Reading a nanobody interface on thioredoxin

A tryptophan just ahead of the two active-site cysteines is the landmark of this site on thioredoxin from Bacillales. The binder is a nanobody of 124 residues. All structures and outcomes here are computed, and none comes from a measured affinity.

Target sequence: MAIVHVTDQTFETEVEKQEGTVLVDFWATWCGPCKMLSPVLDDFESEFGDQLKVAKINVDDNLQTTGNFAVMGVPTLILFQDGVAIDQVSGYRSKDQIKAWIDSQTK

Starting nanobody: EVQLVESGGGLVQPGGSLRLSCAASGRIFGITSMGWYRQAPGKGRELVAGIKSSGRVIGYADSVKGRFTISRDNAKNTLYLQMNSLRPEDTAVYYCAFLSRSPGDDYYLLFFYWGQGTLVTVSS

Numbering runs sequentially along each chain and follows no antibody scheme. In the starting model, the target's tryptophan, W30, meets binder T32 in CDR1 and R101, Y108 and L110 in CDR3. The backbone of CDR3 hydrogen-bonds to that of target M72 and V74. Nearby, a helical stretch of the target presents the acidic D60 and D61 to CDR1 and CDR2, and the nonpolar L63 to binder S33, L47 and L99. Each mutant is made from, and compared with, the current lead, the best design so far.

Does L109→S in CDR3 improve complementarity with the target?

Result: Yes, predicted binding improves, and this mutant becomes the current lead. Leucine and serine both only graze target M72 and G73, so the contacts do not explain the gain. A small polar residue may suit a position that buries little of a leucine.

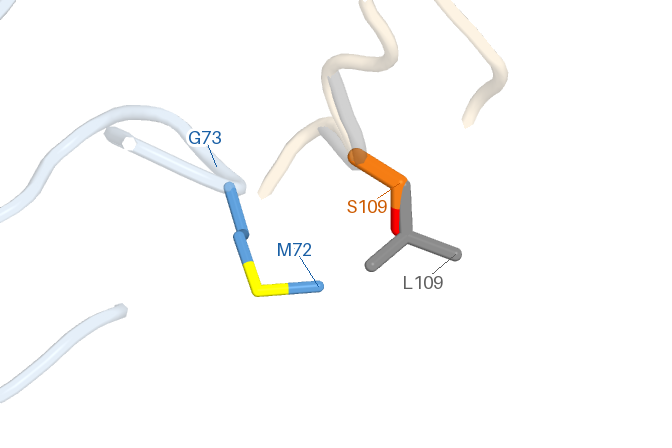
L109→S beside target M72 and G73, with the old side chain in gray, the new one in orange and target residues in blue. Only one of the repeated predictions is pictured each time, with dashes for its possible hydrogen bonds; a bond that most other predictions lack is treated as absent in the text.

Does Y108→L in CDR3 make the nanobody a weaker binder?

Result: Yes, it is predicted to be far weaker, and Y108 stays. Tyrosine lies against target W30, C31 and P33. Leucine keeps the backbone hydrogen bond to target V74 but rests only on C31. A branched side chain probably cannot cover this patch as a flat ring does.

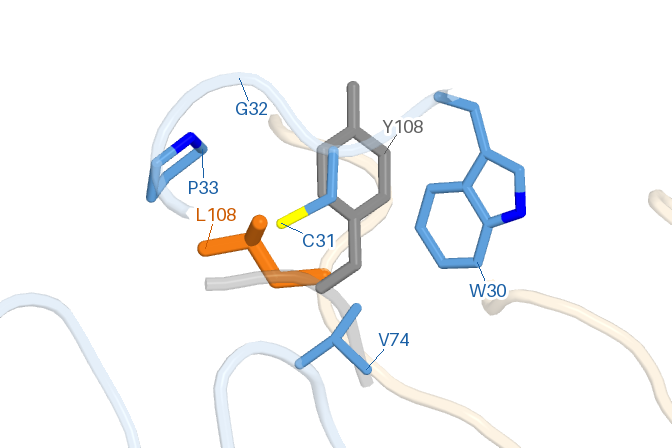
Y108→L with target W30, C31, P33 and V74.

Does I58→Y in CDR2 cost us anything in binding?

Result: Yes, some predicted binding is lost, so I58 stays. Tyrosine still touches target D61 and adds a hydrogen bond to the backbone of D60. Binder S33 and L99 gain contacts around D60, but S33 and L47 leave target L63, and L47 loses its backbone hydrogen bond to target Q64. The larger residue seems to shift the binder on the helical stretch.

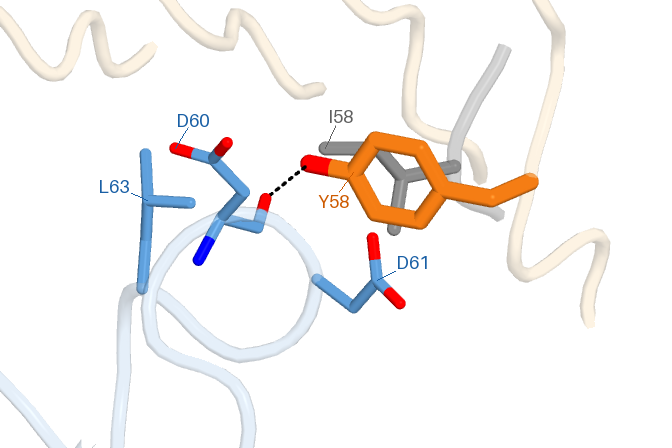
I58→Y with target D60, D61 and L63.

What happens to binding if we go with G35→T in CDR1?

Result: Modelled binding gets weaker, and the lead keeps glycine. Glycine brushes target L63, and threonine brushes both D60 and L63. New contacts appear, including a hydrogen bond from binder Y37 to target D8, but again S33 and L47 come off L63 and the L47 bond to Q64 goes. There may be too little room here for a side chain.

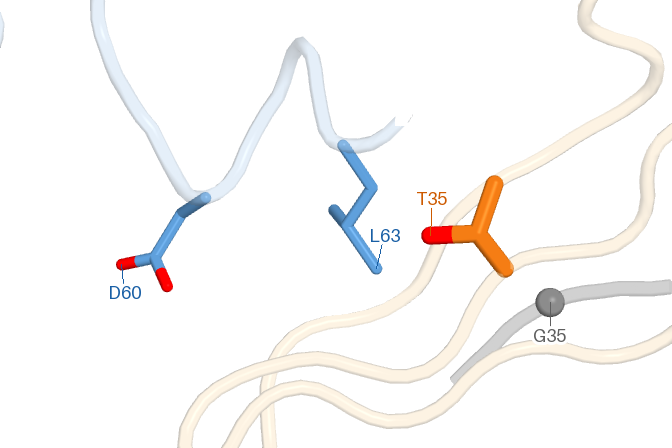
G35→T with target D60 and L63.

Does L99→H in CDR3 give a better fit to the target?

Result: No, predicted binding worsens sharply, and L99 stays. Histidine sits against target L63 as leucine does, but binder F112 loses its contacts with target T66 and G67. A polar ring is plausibly a poor partner for L63 and may also unsettle its neighbours.

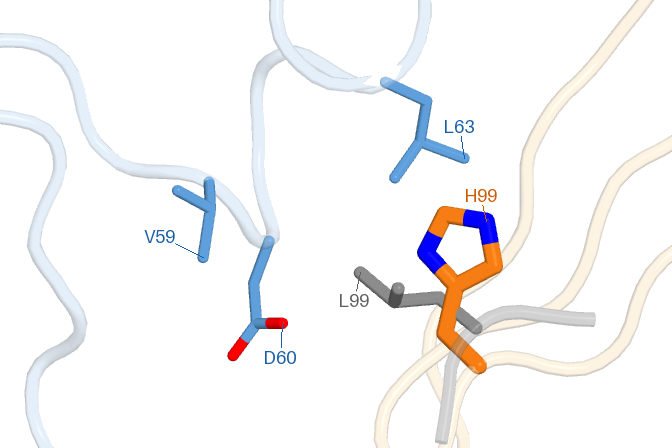
L99→H with target V59, D60 and L63.

Does Y108→A in CDR3 weaken the binder?

Result: Yes, computed binding is weaker, and the substitution is dropped. Alanine retains contact with target W30 and the backbone bond to V74, while giving up C31 and P33. It suffers less than leucine, so size alone is no guide. Keeping in touch with W30 may make the difference.

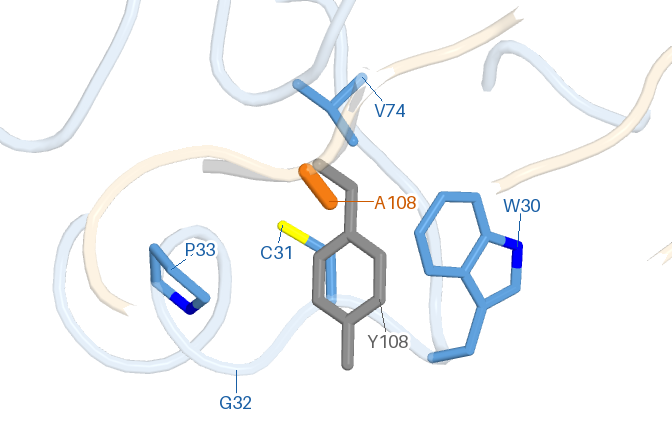
Y108→A with target W30, C31, P33 and V74.

Is there a cost to combining G50→T in CDR2 with L99→W and Y107→I in CDR3?

Result: Yes, the predicted loss is large, and none of these is kept. In the lead, binder G50 skims target L63, L99 presses against it, and Y107 rests on target G73. The mutant cannot be placed reliably on the target, so its contacts are unknown. Crowding around L63 is a reasonable guess, but no single substitution can be blamed.

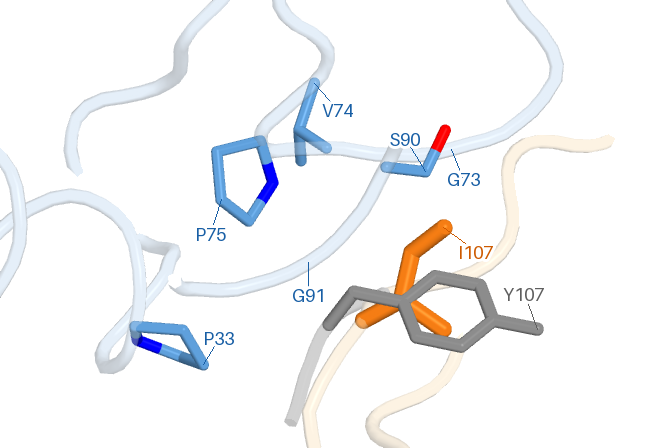
Y107→I with target P33, G73, V74, P75, S90 and G91.

What happens to binding with Y108→W in CDR3?

Result: It is predicted to improve, and W108 joins S109 in the current lead. Tryptophan keeps the contacts with target W30 and C31 and the backbone bond to V74, though not the contact with P33. Binder T32 now hydrogen-bonds to W30 instead of leaning on it, and settles against target D60. The broader ring may cover the W30 and C31 surface better, and touching P33 appears dispensable.

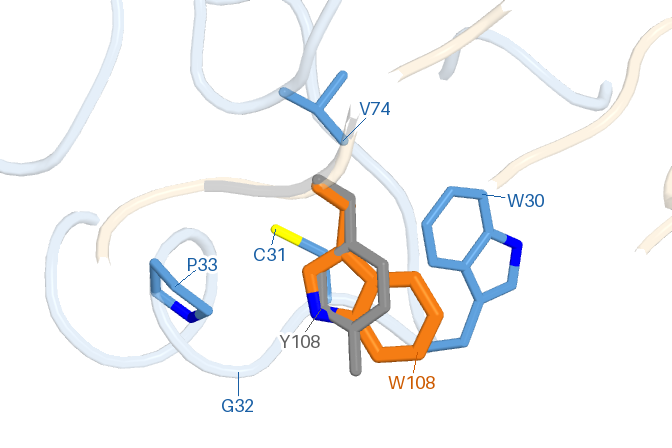
Y108→W with target W30, C31, P33 and V74.

Does G35→Y in CDR1 make this a weaker binder?

Result: Yes, far weaker by prediction, and G35 stays. Where glycine lightly meets target L63, tyrosine leaves the model without a trustworthy arrangement of the complex. Together with the threonine mutant, this suggests that the space beside L63 needs to stay open.

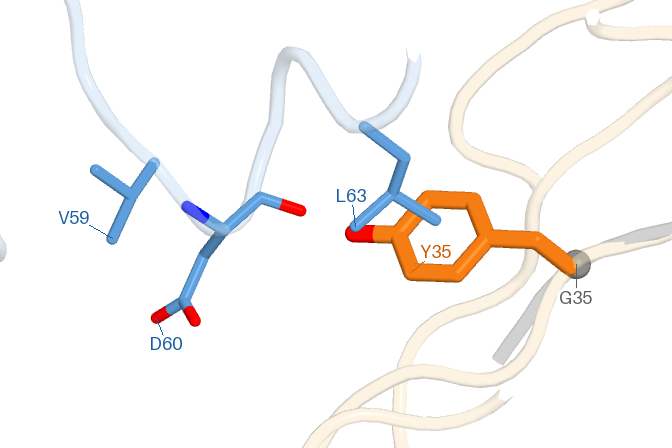
G35→Y laid onto the earlier design's pose, with target V59, D60 and L63.

Do D106→G, S109→K and F111→K, all in CDR3, together improve complementarity?

Result: Yes, modelled binding improves, and all three pass into the current lead. Residue 106 stays at the fringe of target P33, G91 and Y92 and loses a faint contact with P75. Residue 109 still grazes M72 and G73, and 111 has no lasting contact in either form. Binder T32 trades its hydrogen bond to W30 back for close contact. These small changes do not explain the gain. Added positive charge may suit this acidic target, though the credit belongs to the set.

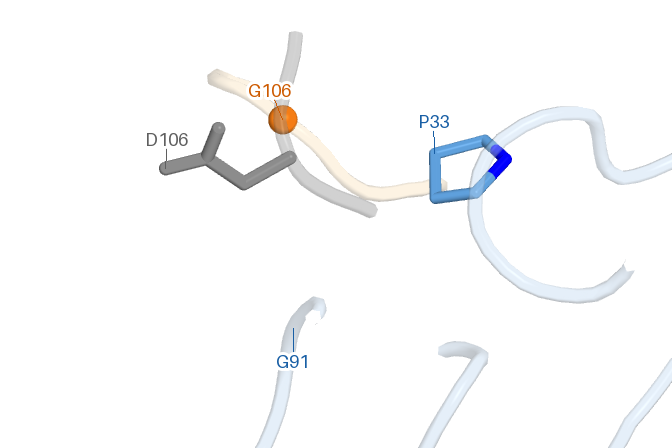
D106→G with target P33 and G91.

Does K109→R in CDR3 cost us any binding?

Result: No, predicted binding holds about level, and the lead keeps K109. Arginine, like lysine, is long and positive and makes only glancing contact with target M72 and G73. Its broader charged tip apparently finds nothing extra to engage.

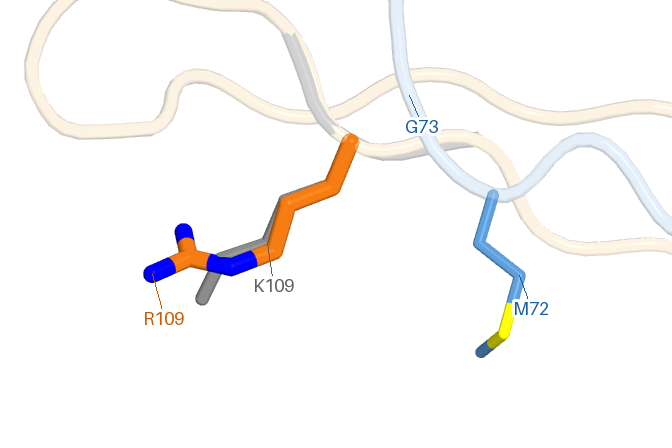
K109→R with target M72 and G73.

What happens if we go with F112→L in CDR3?

Result: Computed binding gets weaker, so F112 stays. In the current lead, the phenylalanine spans target L63, T66 and G67, whereas leucine only just reaches G67. Binder Y37 gains contact with L63, which seems not to compensate. The shorter, branched side chain may be poorly shaped for this helix surface.

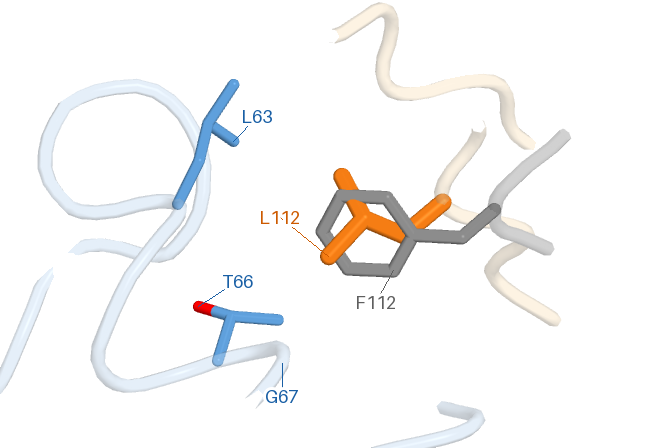
F112→L with target L63, T66 and G67.

Do S33→A and G35→E in CDR1, with I58→F in CDR2, improve the fit?

Result: No, predicted binding is much worse, and the lead is unchanged. Alanine touches target D60 but lacks serine's hydrogen bond to its backbone and serine's contact with L63. Glutamate lies against L63, and phenylalanine takes over the contact with D61. In the binder framework, Y37 and L47 lose their hydrogen bonds to the target, and L47 leaves L63. A charge beside that leucine is a likely liability, although this mutant does not isolate it.

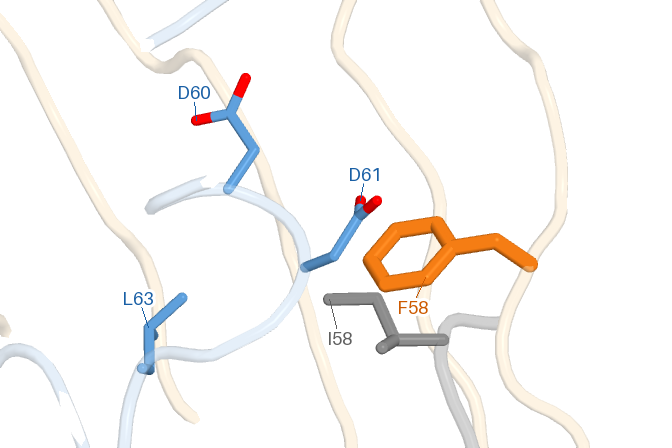
I58→F with target D60, D61 and L63.

Does K52→N in CDR2, with K109→N and F112→V in CDR3, weaken the binder?

Result: Yes, it is modelled as far weaker, and the set is dropped. Asparagine at 52 gives up the salt bridges to target D60 and D61, while residue 109 remains marginal. Valine reaches target L63 but not T66 or G67, and binder S33 and L47 slip off L63. Lost charge pairing and lost nonpolar contact could both contribute.

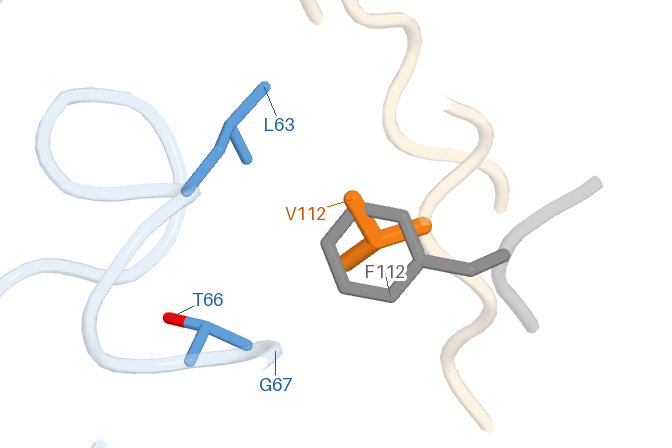
F112→V with target L63, T66 and G67.

Do S33→A in CDR1, I58→T in CDR2 and K109→P in CDR3 cost us anything?

Result: Yes, predicted binding falls, and none is carried forward. Alanine touches target D60 and L63 but cannot make serine's hydrogen bond. Threonine still meets D61, and proline still skims M72 and G73. Binder Y107 gains a hydrogen bond to the M72 backbone and contact with target S90, and T32 gains a bond to W30. The missing hydroxyl at 33 or a stiffer CDR3 might outweigh these gains, but the effects cannot be separated.

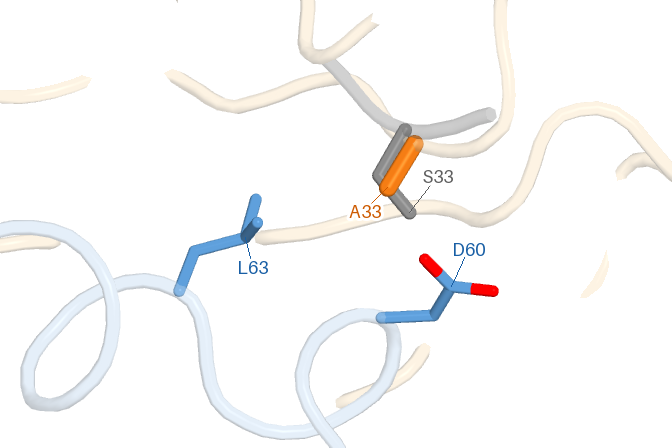
S33→A with target D60 and L63.

What happens to binding with F112→M in CDR3?

Result: It is predicted to be roughly unchanged, and the lead keeps F112. Methionine leaves target L63 and only brushes T66 and G67, and binder K52 loses its salt bridge to target D60. The contacts do not explain why methionine is tolerated where leucine is not. Its longer, unbranched chain may adapt more easily.

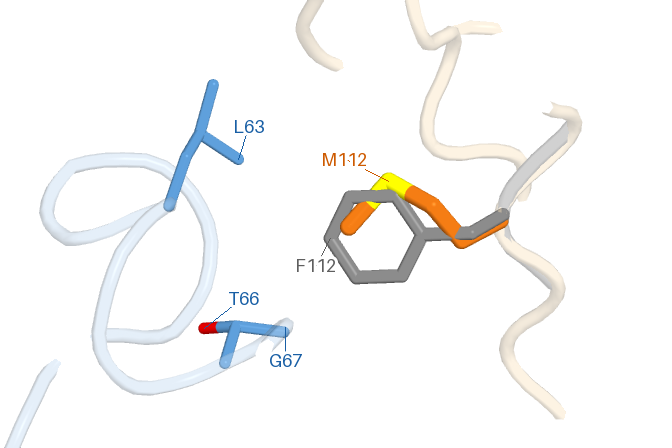
F112→M with target L63, T66 and G67.

Does R56→N in CDR2 improve complementarity at the interface?

Result: No, computed binding is about the same, and R56 stays. Arginine forms a salt bridge with target D61, whereas asparagine has no persistent contact. Binder K52 also loses its bridge to target D60. These pairings seem to add little, perhaps because K52 still pairs with D61.

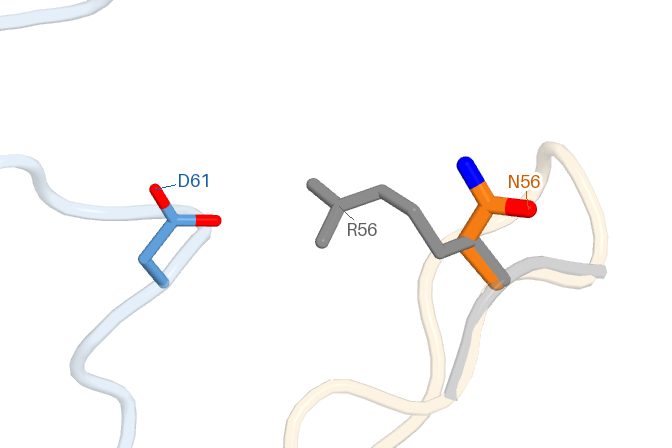
R56→N with target D61.

The best design overall carries D106→G, Y108→W, L109→K (by way of serine) and F111→K, all in CDR3. It is predicted to bind far better than the starting nanobody, and its interface is modelled with confidence.

Final nanobody: EVQLVESGGGLVQPGGSLRLSCAASGRIFGITSMGWYRQAPGKGRELVAGIKSSGRVIGYADSVKGRFTISRDNAKNTLYLQMNSLRPEDTAVYYCAFLSRSPGDGYWKLKFYWGQGTLVTVSS

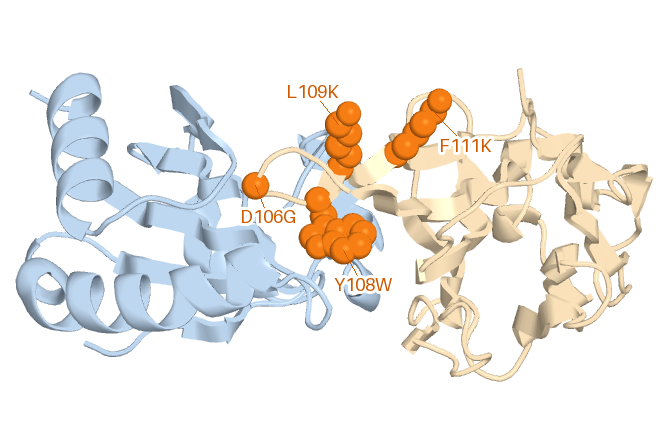
The whole final complex, with the target in pale blue, the binder in pale orange and the side chains that differ from the start as orange spheres.

At target W30 and C31, the predictions favor a large aromatic residue at binder position 108, with tryptophan the best of those tried. Binder T32, R101 and L110 also surround W30, though they are never varied here, and the backbones of 108 and 110 bond to target V74 and M72. At the edge of this patch, serine is favored over leucine at 109, and G106, K109 and K111 do better still as a set.

On the helical stretch, the predictions favor leucine at binder 99 against target L63, and phenylalanine or methionine at 112. They favor keeping G35 and I58, along with the hold of framework Y37 and L47 on target L63 and Q64. The hydroxyl of S33 and the positive charge of K52 suit target D60 and D61, although both are tested only in combinations, while the charge at 56 appears optional. The changes to avoid are leucine or alanine at 108, histidine at 99, leucine at 112, and added bulk at 35 or 58, which repeatedly accompanies the loss of the contact between binder L47 and target L63.